# Fitting a nanobody to a ubiquitin-like domain

An arginine sits in a loop of our target, a ubiquitin-like domain-containing protein from Lymnaeoidea. The starting nanobody meets it with a salt bridge, a hydrogen bond and an aromatic ring. All structures and binding effects here, however plausible, are computed rather than measured.

Target sequence: MMSGDAVRYCRIEFHCQINQRTISLHQADCGTLTRIMNLKKDLENVFGLPPDQQEWYIREIQLHNEQNLQYYGIKDNSGNRNPFKIFVKNR

Starting nanobody: QVQLQESGGGLVQPGGSLRLSCAASGSISSINFLGWYRQPPGKQREWVATITNVGREHYADSVKGRFAISRDNAKNTVYLQMNDLKPEDTAVYYCNAFDGNVDSWGQGTQVTVSS

Predicted starting complex, target first:
């Protein structure tokens, strides 16, 4: 159980890019303490890419599989706030 | 939306050091990404470094080991310590605050590294 249960999910807008072209947008509520590898597995069918072919970026920062969103400063964005943007590039 | 003002730029010899400061008009403690970008003469603006709201630091390859980003939430200030400066570090340096969606930019401070 997370202490205090204060931060659980964040609304993410995924910008999926294939060959440097944005091909789709997808929004999901992502657990902020969930390992990024597990988020990639959950979204494999959405992107049509296995996790090892998904490279996730916030701006210039690549998100690594063994970390979680909170590691990158994404703690809470639930409710009516604008979603965080993550770019998904095909490896 | 926070207002940002850079300072600390100047003329320095190669191998020298400079510390840039970025003062914010309000609290920076909850801003997800605070960072530095630079625009070399005649080139596009490029990313230099980012510090997250949890204190994680990220650097462009060209500055790793030479530059250090830090933040002082009590003073609402972000710093860039630049060591072992090279002529290719010459640029206008911009402070940036990014909340995951919207950017705030400072007006820039000139750094010139000249032999």
């Amino acid at each position: 159980m997370m202490s205090g249960d204060a931060v659980r999910y964040c609304r993410i807008e995924f910008h999926c890019q294939i060959n440097q072209r944005t091909i789709s947008l997808h929004q999901a509520d992502c657990g902020t303490l969930t390992r990024i590898m597990n988020l990639k597995k959950d979204l494999e069918n959405v992107f049509g890419l296995p996790p090892d072919q998904q490279e996730w970026y916030i701006r210039e920062i690549q998100l690594h599989n063994e970390q979680n969103l909170q590691y990158y400063g994404i703690k809470d964005n639930s409710g009516n706030r604008n979603p965080f943007k993550i770019f998904v590039k095909n490896r | 939306q926070v207002q940002l003002q850079e300072s600390g730029g100047g003329l320095v010899q190669p191998g020298g050091s400079l510390r840039l400061s970025c003062a914010a008009s309000g609290s920076i403690s909850s801003i997800n990404f605070l960072g530095w970008y630079r625009q070399p003469p005649g080139k596009q603006r490029e990313w230099v470094a980012t510090i997250t709201n949890v204190g994680r630091e990220h650097y462009a390859d060209s500055v790793k080991g030479r530059f250090a980003i830090s933040r002082d939430n009590a003073k609402n200030t972000v710093y860039l310590q630049m060591n072992d400066l090279k002529p290719e570090d010459t640029a206008v340096y911009y402070c940036n605050a990014f909340d995951g969606n919207v950017d705030s930019w400072g007006q820039g401070t000139q750094v010139t590294v000249s032999s």

That arginine is target R59. Numbering runs sequentially along each chain, without an antibody scheme, and CDR1 to CDR3 are the nanobody's binding loops. Each design mutates the best nanobody so far, the incumbent, and its mutations carry forward only if it takes that title.

## Design 1: F33R

Problem: F33 in CDR1 rests against target I58. In the model, does F33R tighten or loosen the complex?

Solution: It loosens the modelled complex greatly, leaving no reliable pose. A charge is probably unwelcome on this hydrophobic patch.

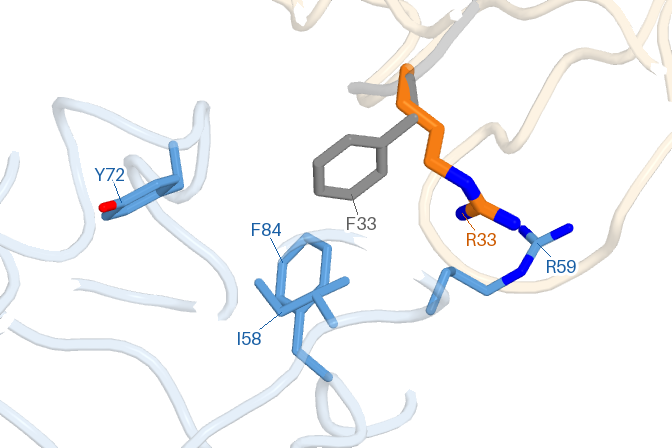
F33R laid onto the incumbent's pose, with the old side chain gray, the new one orange and target I58, R59, Y72 and F84 blue. Each close-up shows one of several predicted models, with close polar atoms joined by dashes; some don't hold up in repeat predictions, and the text doesn't count them.

## Design 2: D99A

Problem: D99 in CDR3 only grazes target F84. Does D99A improve or worsen predicted binding?

Solution: Neither; it looks neutral, so the incumbent stays. A99 makes no lasting contact, while binder N96 and N101 gain hydrogen bonds to target R59 and the N82 backbone. The aspartate seems dispensable.

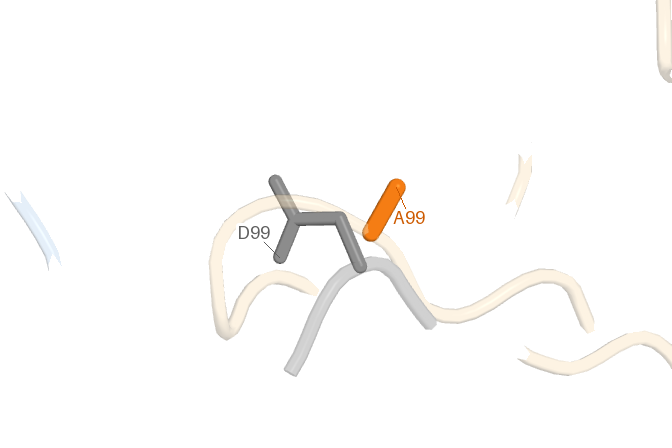
D99A, with no target residue close enough to draw.

## Design 3: H58V, F98K, D99L, G100Q

Problem: H58 in CDR2 touches target I61 and Y72. In CDR3, F98 lies against target R59, D99 grazes target F84, and G100 skims target P83, F84 and K85. With H58V, F98K, D99L and G100Q, would binding suffer?

Solution: Yes, predicted binding suffers badly, and no trustworthy pose emerges. K98 might repel target R59, but the mutations cannot be judged separately.

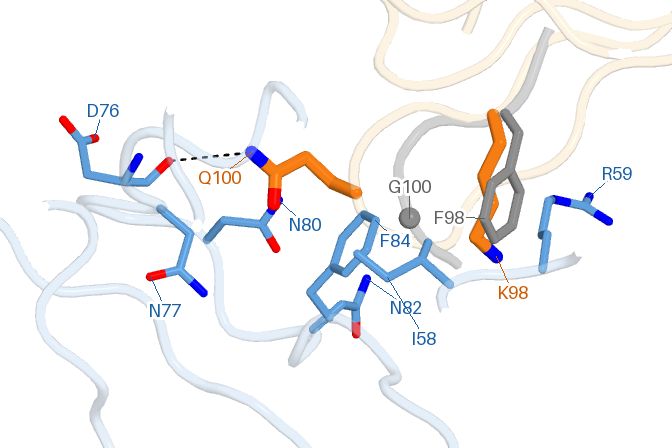
G100Q and F98K with target I58, R59, D76, N77, N80, N82 and F84.

## Design 4: T50I, H58L, G100F, D103Y

Problem: Binder T50 and H58 share target I61, with H58 also touching target Y72. Binder G100 skims target P83 to K85, and binder D103 salt-bridges target R59. Do T50I, H58L, G100F and D103Y tighten or loosen the complex?

Solution: They loosen it sharply in the model, which cannot place the nanobody confidently. Removing the charge opposite target R59 is one plausible cause.

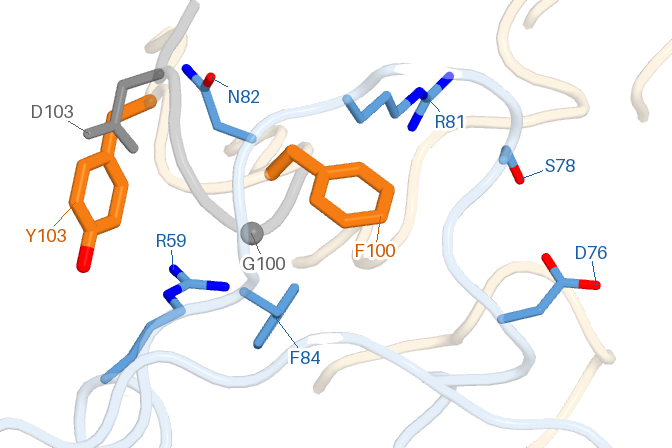
G100F and D103Y with target R59, D76, S78, R81, N82 and F84.

## Design 5: N53Y, V54L

Problem: N53 and V54 in CDR2 both touch target G73, and N53 hydrogen-bonds to its backbone. Do N53Y and V54L improve or worsen binding?

Solution: They improve predicted binding, making this the incumbent. Y53 gives up the hydrogen bond but covers target G73 and K75, while L54 reaches target Q70. The backbone of binder S30 also gains a hydrogen bond to target K75. Broader packing probably outweighs the lost bond, though neither mutation is tested alone.

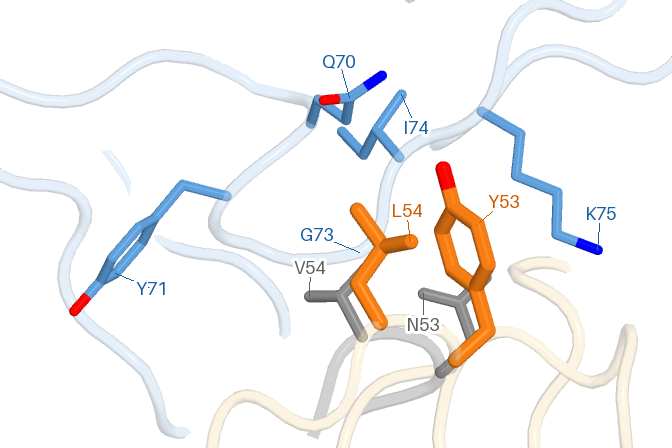
N53Y and V54L with target Q70, Y71, G73, I74 and K75.

## Design 6: F33R, G100N

Problem: Binder F33 now contacts target I58, G73 and F84, while G100 brushes target P83 and F84. With F33R and G100N, would binding suffer?

Solution: Yes, predicted binding suffers severely, with no dependable pose. F33R did the same alone, making it the likely cause.

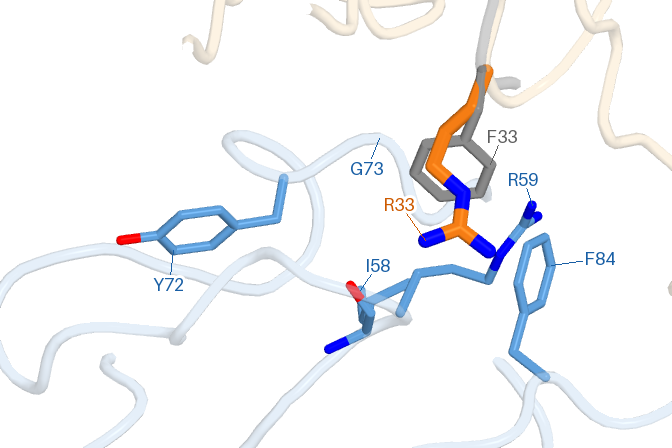
F33R laid onto the incumbent's pose, with target I58, R59, Y72, G73 and F84.

## Design 7: H58F

Problem: Binder H58 sits against target I61 and Y72. Does H58F tighten or loosen the complex?

Solution: It tightens the modelled complex, giving a new incumbent. F58 keeps both contacts and adds target Y71. Phenylalanine is larger and less polar than histidine, which probably suits this patch of one isoleucine and two helical tyrosines.

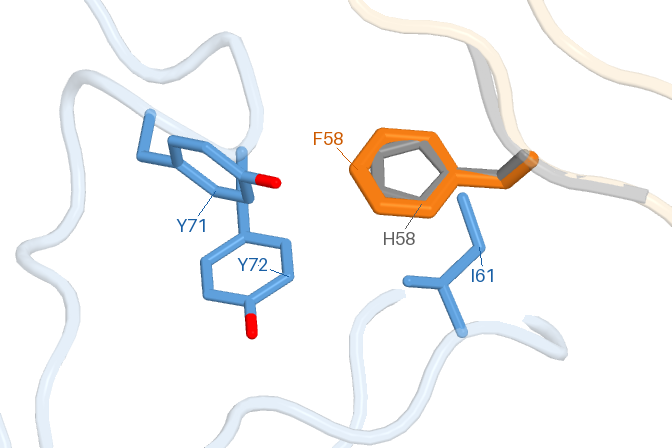
H58F with target I61, Y71 and Y72.

## Design 8: L54M, N96Q

Problem: Binder L54 leans on target Q70, and N96 in CDR3 just reaches target R59. Do L54M and N96Q improve or worsen binding?

Solution: They worsen predicted binding. Both positions keep their contacts, but framework residue Y37 loses its hydrogen bond to target R59. The longer glutamine may disturb the arginine's surroundings, though M54 could also contribute.

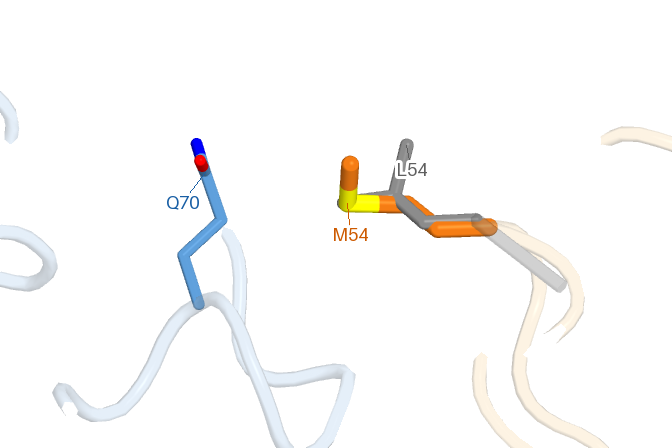
L54M with target Q70.

## Design 9: T52V, R56F, F58R, N101S

Problem: Binder T52, R56 and N101 touch target G73, Y71 and N82, respectively, while F58 spans target I61, Y71 and Y72. Do T52V, R56F, F58R and N101S tighten or loosen the complex?

Solution: They loosen the modelled complex greatly. V52 shifts to target Y72, F56 and S101 keep their predecessors' partners, and R58 retains only target I61. Lost packing against the tyrosines is a likely contributor.

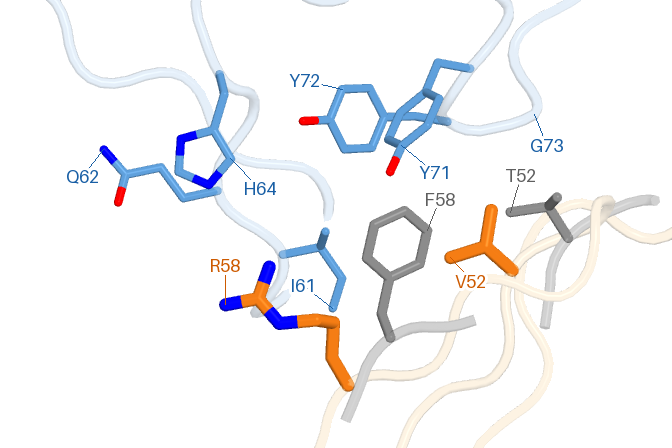
F58R and T52V with target I61, Q62, H64, Y71, Y72 and G73.

## Design 10: Y53N, R56I, F58H, G100N

Problem: Binder Y53 covers target G73 and K75, R56 touches target Y71, F58 spans target I61, Y71 and Y72, and G100 brushes target P83 and F84. Do Y53N, R56I, F58H and G100N improve or worsen binding?

Solution: They make predicted binding much worse. I56 keeps target Y71 and N100 hydrogen-bonds to target N80, but N53 scarcely reaches its partners and H58 loses target Y71. New hydrogen bonds in CDR3 apparently cannot offset poorer CDR2 packing.

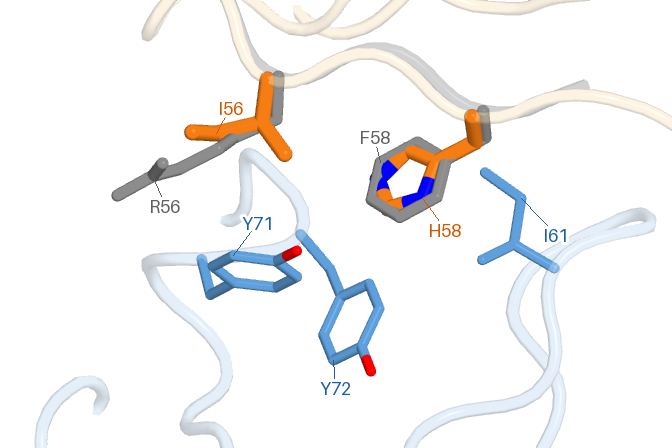
F58H and R56I with target I61, Y71 and Y72.

## Design 11: T50P

Problem: T50 in CDR2 rests on target I61. With T50P, would binding suffer?

Solution: Yes, predicted binding suffers. P50 hardly meets target I61, and binder Y37 stops packing against target E60, although CDR3 gains hydrogen bonds to target K85. Proline's rigid ring and missing amide hydrogen may distort the local backbone.

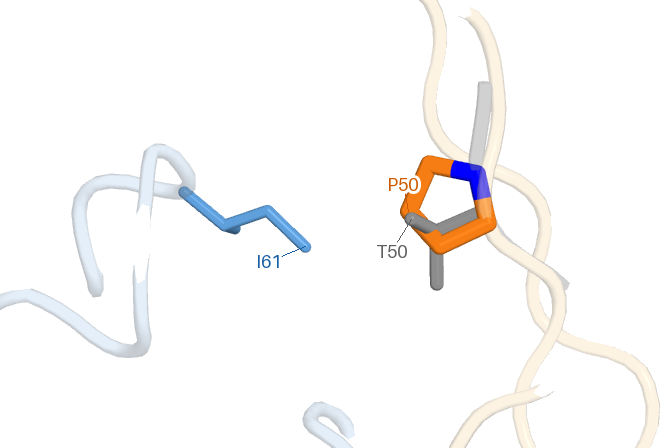
T50P with target I61.

## Design 12: F58S, G100R

Problem: Binder F58 covers target I61, Y71 and Y72, while G100 skims target P83 and F84. Do F58S and G100R tighten or loosen the complex?

Solution: They loosen the modelled complex sharply. S58 keeps only target I61, R100 merely grazes target N82 and F84, and binder F33 trades target G73 and F84 for I74. Serine is probably too small for the tyrosines, and arginine may be unwelcome near target R81 and K85.

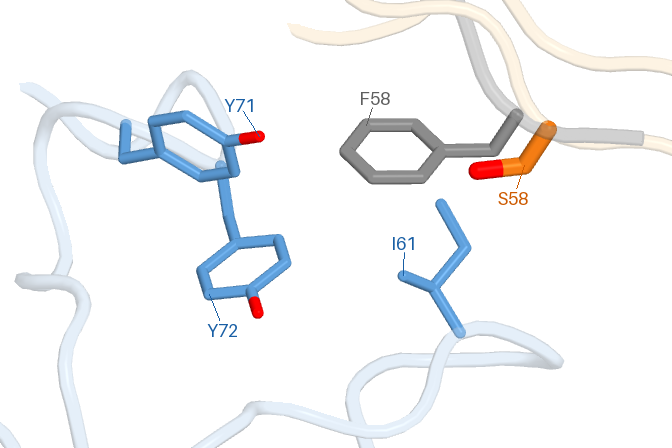
F58S with target I61, Y71 and Y72.

## Design 13: N32D, F33M, T52V, G100N

Problem: In CDR1, N32 hydrogen-bonds to the backbone of target G73, and F33 contacts target I58, Y72, G73 and F84. Binder T52 touches target G73, and G100 brushes target P83 and F84. Do N32D, F33M, T52V and G100N tighten or loosen the complex?

Solution: They tighten the modelled complex, and all four join the incumbent. D32 salt-bridges target K75 and R81 and rests on target F84. M33 keeps target I58, and V52 covers target Y72 and G73. N100 lies against target R81 and N82, hydrogen-bonding to the latter's backbone. Pairing an acid with two basic side chains is an attractive explanation, but no mutation can take sole credit.

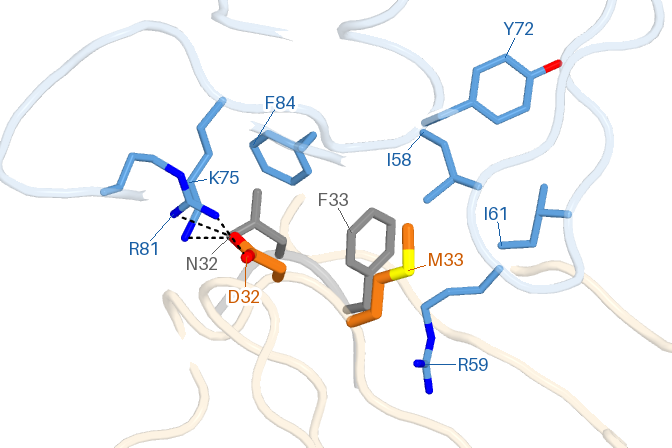
F33M and N32D with target I58, R59, I61, Y72, K75, R81 and F84.

## Design 14: D32P, N96D, D99S, D103W

Problem: Binder D32 pairs with target K75 and R81, and D99 grazes that lysine. Target R59 has a hydrogen bond with binder N96 and a salt bridge with binder D103. Do D32P, N96D, D99S and D103W improve or worsen binding?

Solution: They worsen predicted binding greatly. D96 forms a salt bridge with target R59, but P32 only skims target G73 and F84, and S99 and W103 have no stable partners. The new charge pair probably cannot replace those removed.

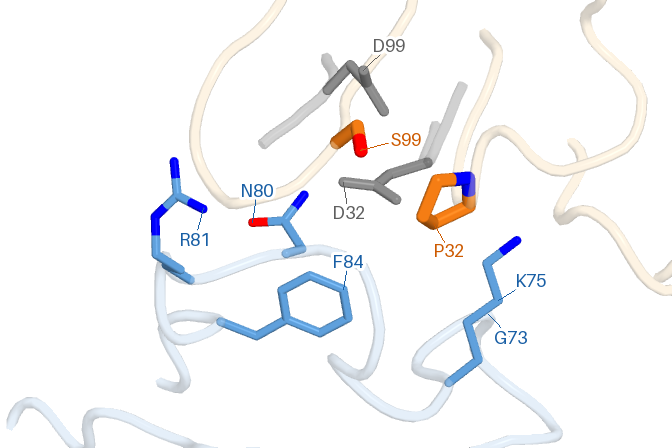
D32P and D99S with target G73, K75, N80, R81 and F84.

## Design 15: L54I

Problem: Binder L54 leans on target Q70. With L54I, would binding suffer?

Solution: No, predicted binding holds steady, and the incumbent keeps L54. I54 moves to target Y71 and G73, and binder R56 hydrogen-bonds to that tyrosine's backbone. The two isomers appear to offer comparable packing.

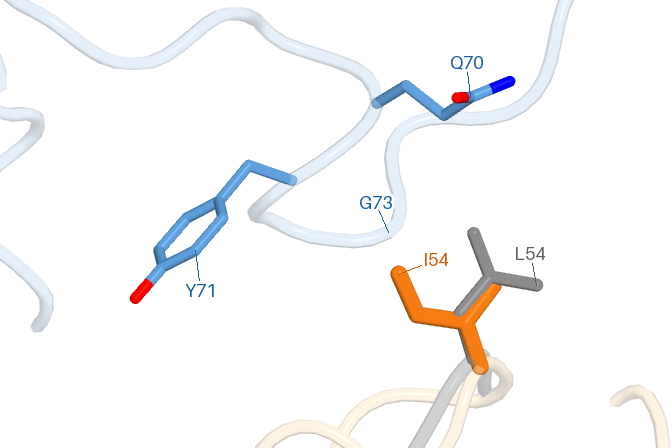
L54I with target Q70, Y71 and G73.

## Design 16: V52T, Y53N, L54V, F58H

Problem: Binder V52, Y53, L54 and F58 together cover target I61, Q70 to G73, and K75. Do V52T, Y53N, L54V and F58H, which restore the starting CDR2, tighten or loosen the complex?

Solution: They loosen the modelled complex. N53 regains its hydrogen bond to target G73, but these positions let go of target Q70, Y71 and K75. Binder S30 and D32 also lose target K75, suggesting that Y53 helps position that lysine.

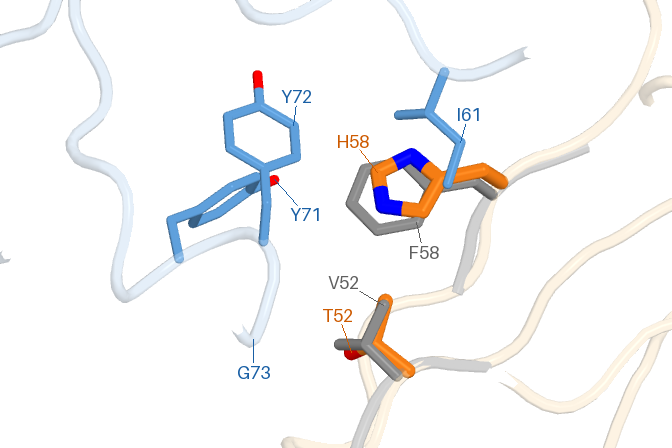
F58H and V52T with target I61, Y71, Y72 and G73.

## Design 17: D32N, V52T, Y53S, N101G

Problem: Binder D32 pairs with target K75 and R81, while V52 and Y53 cover target Y72, G73 and K75. Binder N101 hydrogen-bonds to the backbone of target P83. Do D32N, V52T, Y53S and N101G improve or worsen binding?

Solution: They make predicted binding far worse. N32 swaps the salt bridges for a hydrogen bond to target G73's backbone. T52 keeps its contacts, but S53 and G101 barely reach the target, and binder N100 leaves target R81 and N82. Lost charge pairing and lost packing probably both matter.

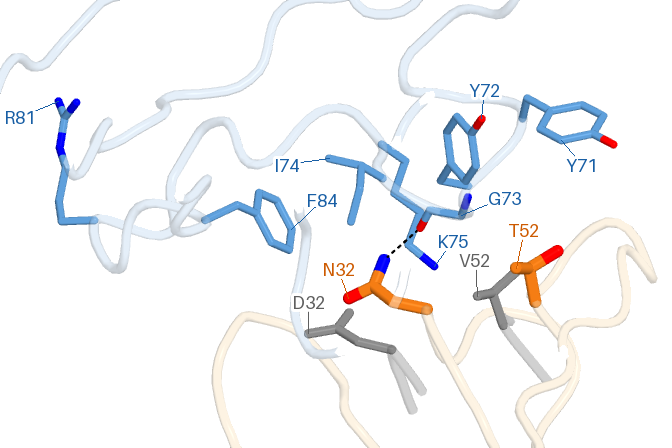
D32N and V52T with target Y71, Y72, G73, I74, K75, R81 and F84.

## Design 18: N96G, F98Y

Problem: Binder N96 hydrogen-bonds to target R59, and binder F98 lies against it. With N96G and F98Y, would binding suffer?

Solution: No, it is predicted to hold steady, so the incumbent stays. G96 loses contact, while Y98 keeps a ring against the arginine. The hydrogen bond seems expendable, unless the tyrosine compensates.

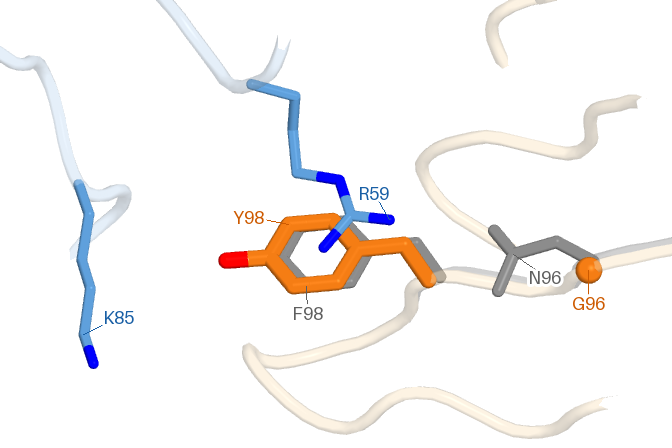
F98Y and N96G with target R59 and K85.

## Design 19: F58K

Problem: Binder F58 spans target I61, Y71 and Y72. Does F58K tighten or loosen the complex?

Solution: It loosens the modelled complex. K58 still touches target I61 and Y72, and it hydrogen-bonds to target Y71. A flexible, charged chain is apparently a poor substitute for a flat nonpolar ring here.

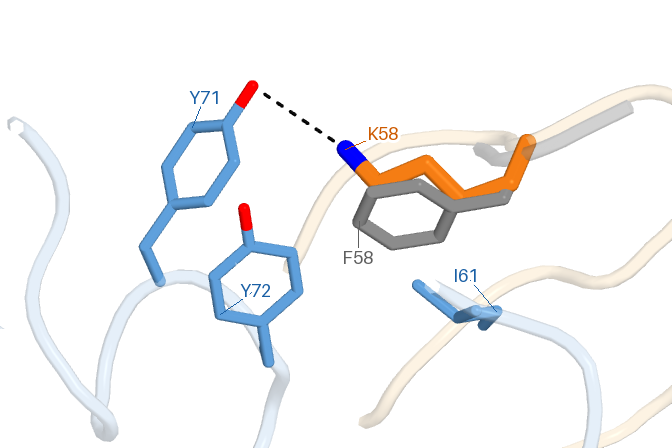
F58K with target I61, Y71 and Y72.

## What this target wants

Design 13 is the overall best, predicted to bind far better than the start, with a confidently modelled interface. It carries N32D, F33M, T52V, N53Y, V54L, H58F and G100N.

Final nanobody: QVQLQESGGGLVQPGGSLRLSCAASGSISSIDMLGWYRQPPGKQREWVATIVYLGREFYADSVKGRFAISRDNAKNTVYLQMNDLKPEDTAVYYCNAFDNNVDSWGQGTQVTVSS

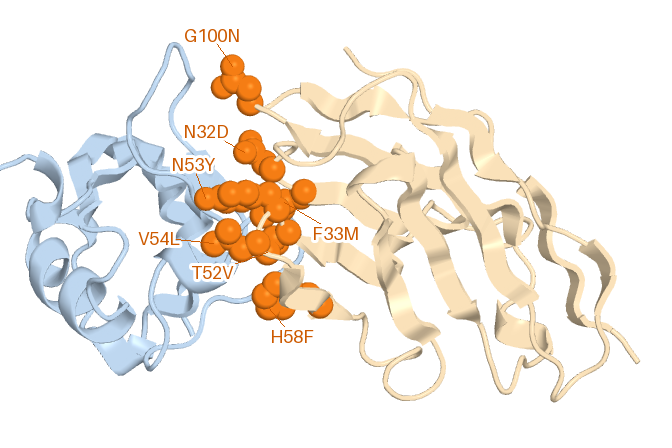
The final complex, with the target pale blue, the binder pale orange and side chains that differ from the start as orange spheres.

The predictions favor broad, largely nonpolar packing by CDR2. The clearest case is phenylalanine at binder position 58, against target I61, Y71 and Y72. Tyrosine at binder position 53, together with leucine or isoleucine at 54, extends that surface, supported by binder T50 and V52.

They also favor acids opposite the target's basic residues: binder D32 for target K75 and R81, and binder D103 for target R59. Binder N100 adds a hydrogen bond to the backbone of target N82. These three preferences rest on combined mutations, so they are less certain. An aromatic ring at binder position 98 and the unmutated framework residues Y37 and W47 complete the contacts with target R59 to I61.

Binder position 33 does best in the models with a hydrophobic side chain, phenylalanine or methionine, against target I58. The predictions argue against arginine there, proline at binder position 50, and small or charged residues at binder position 58. On this target, an extra hydrogen bond seldom appears to repay lost packing.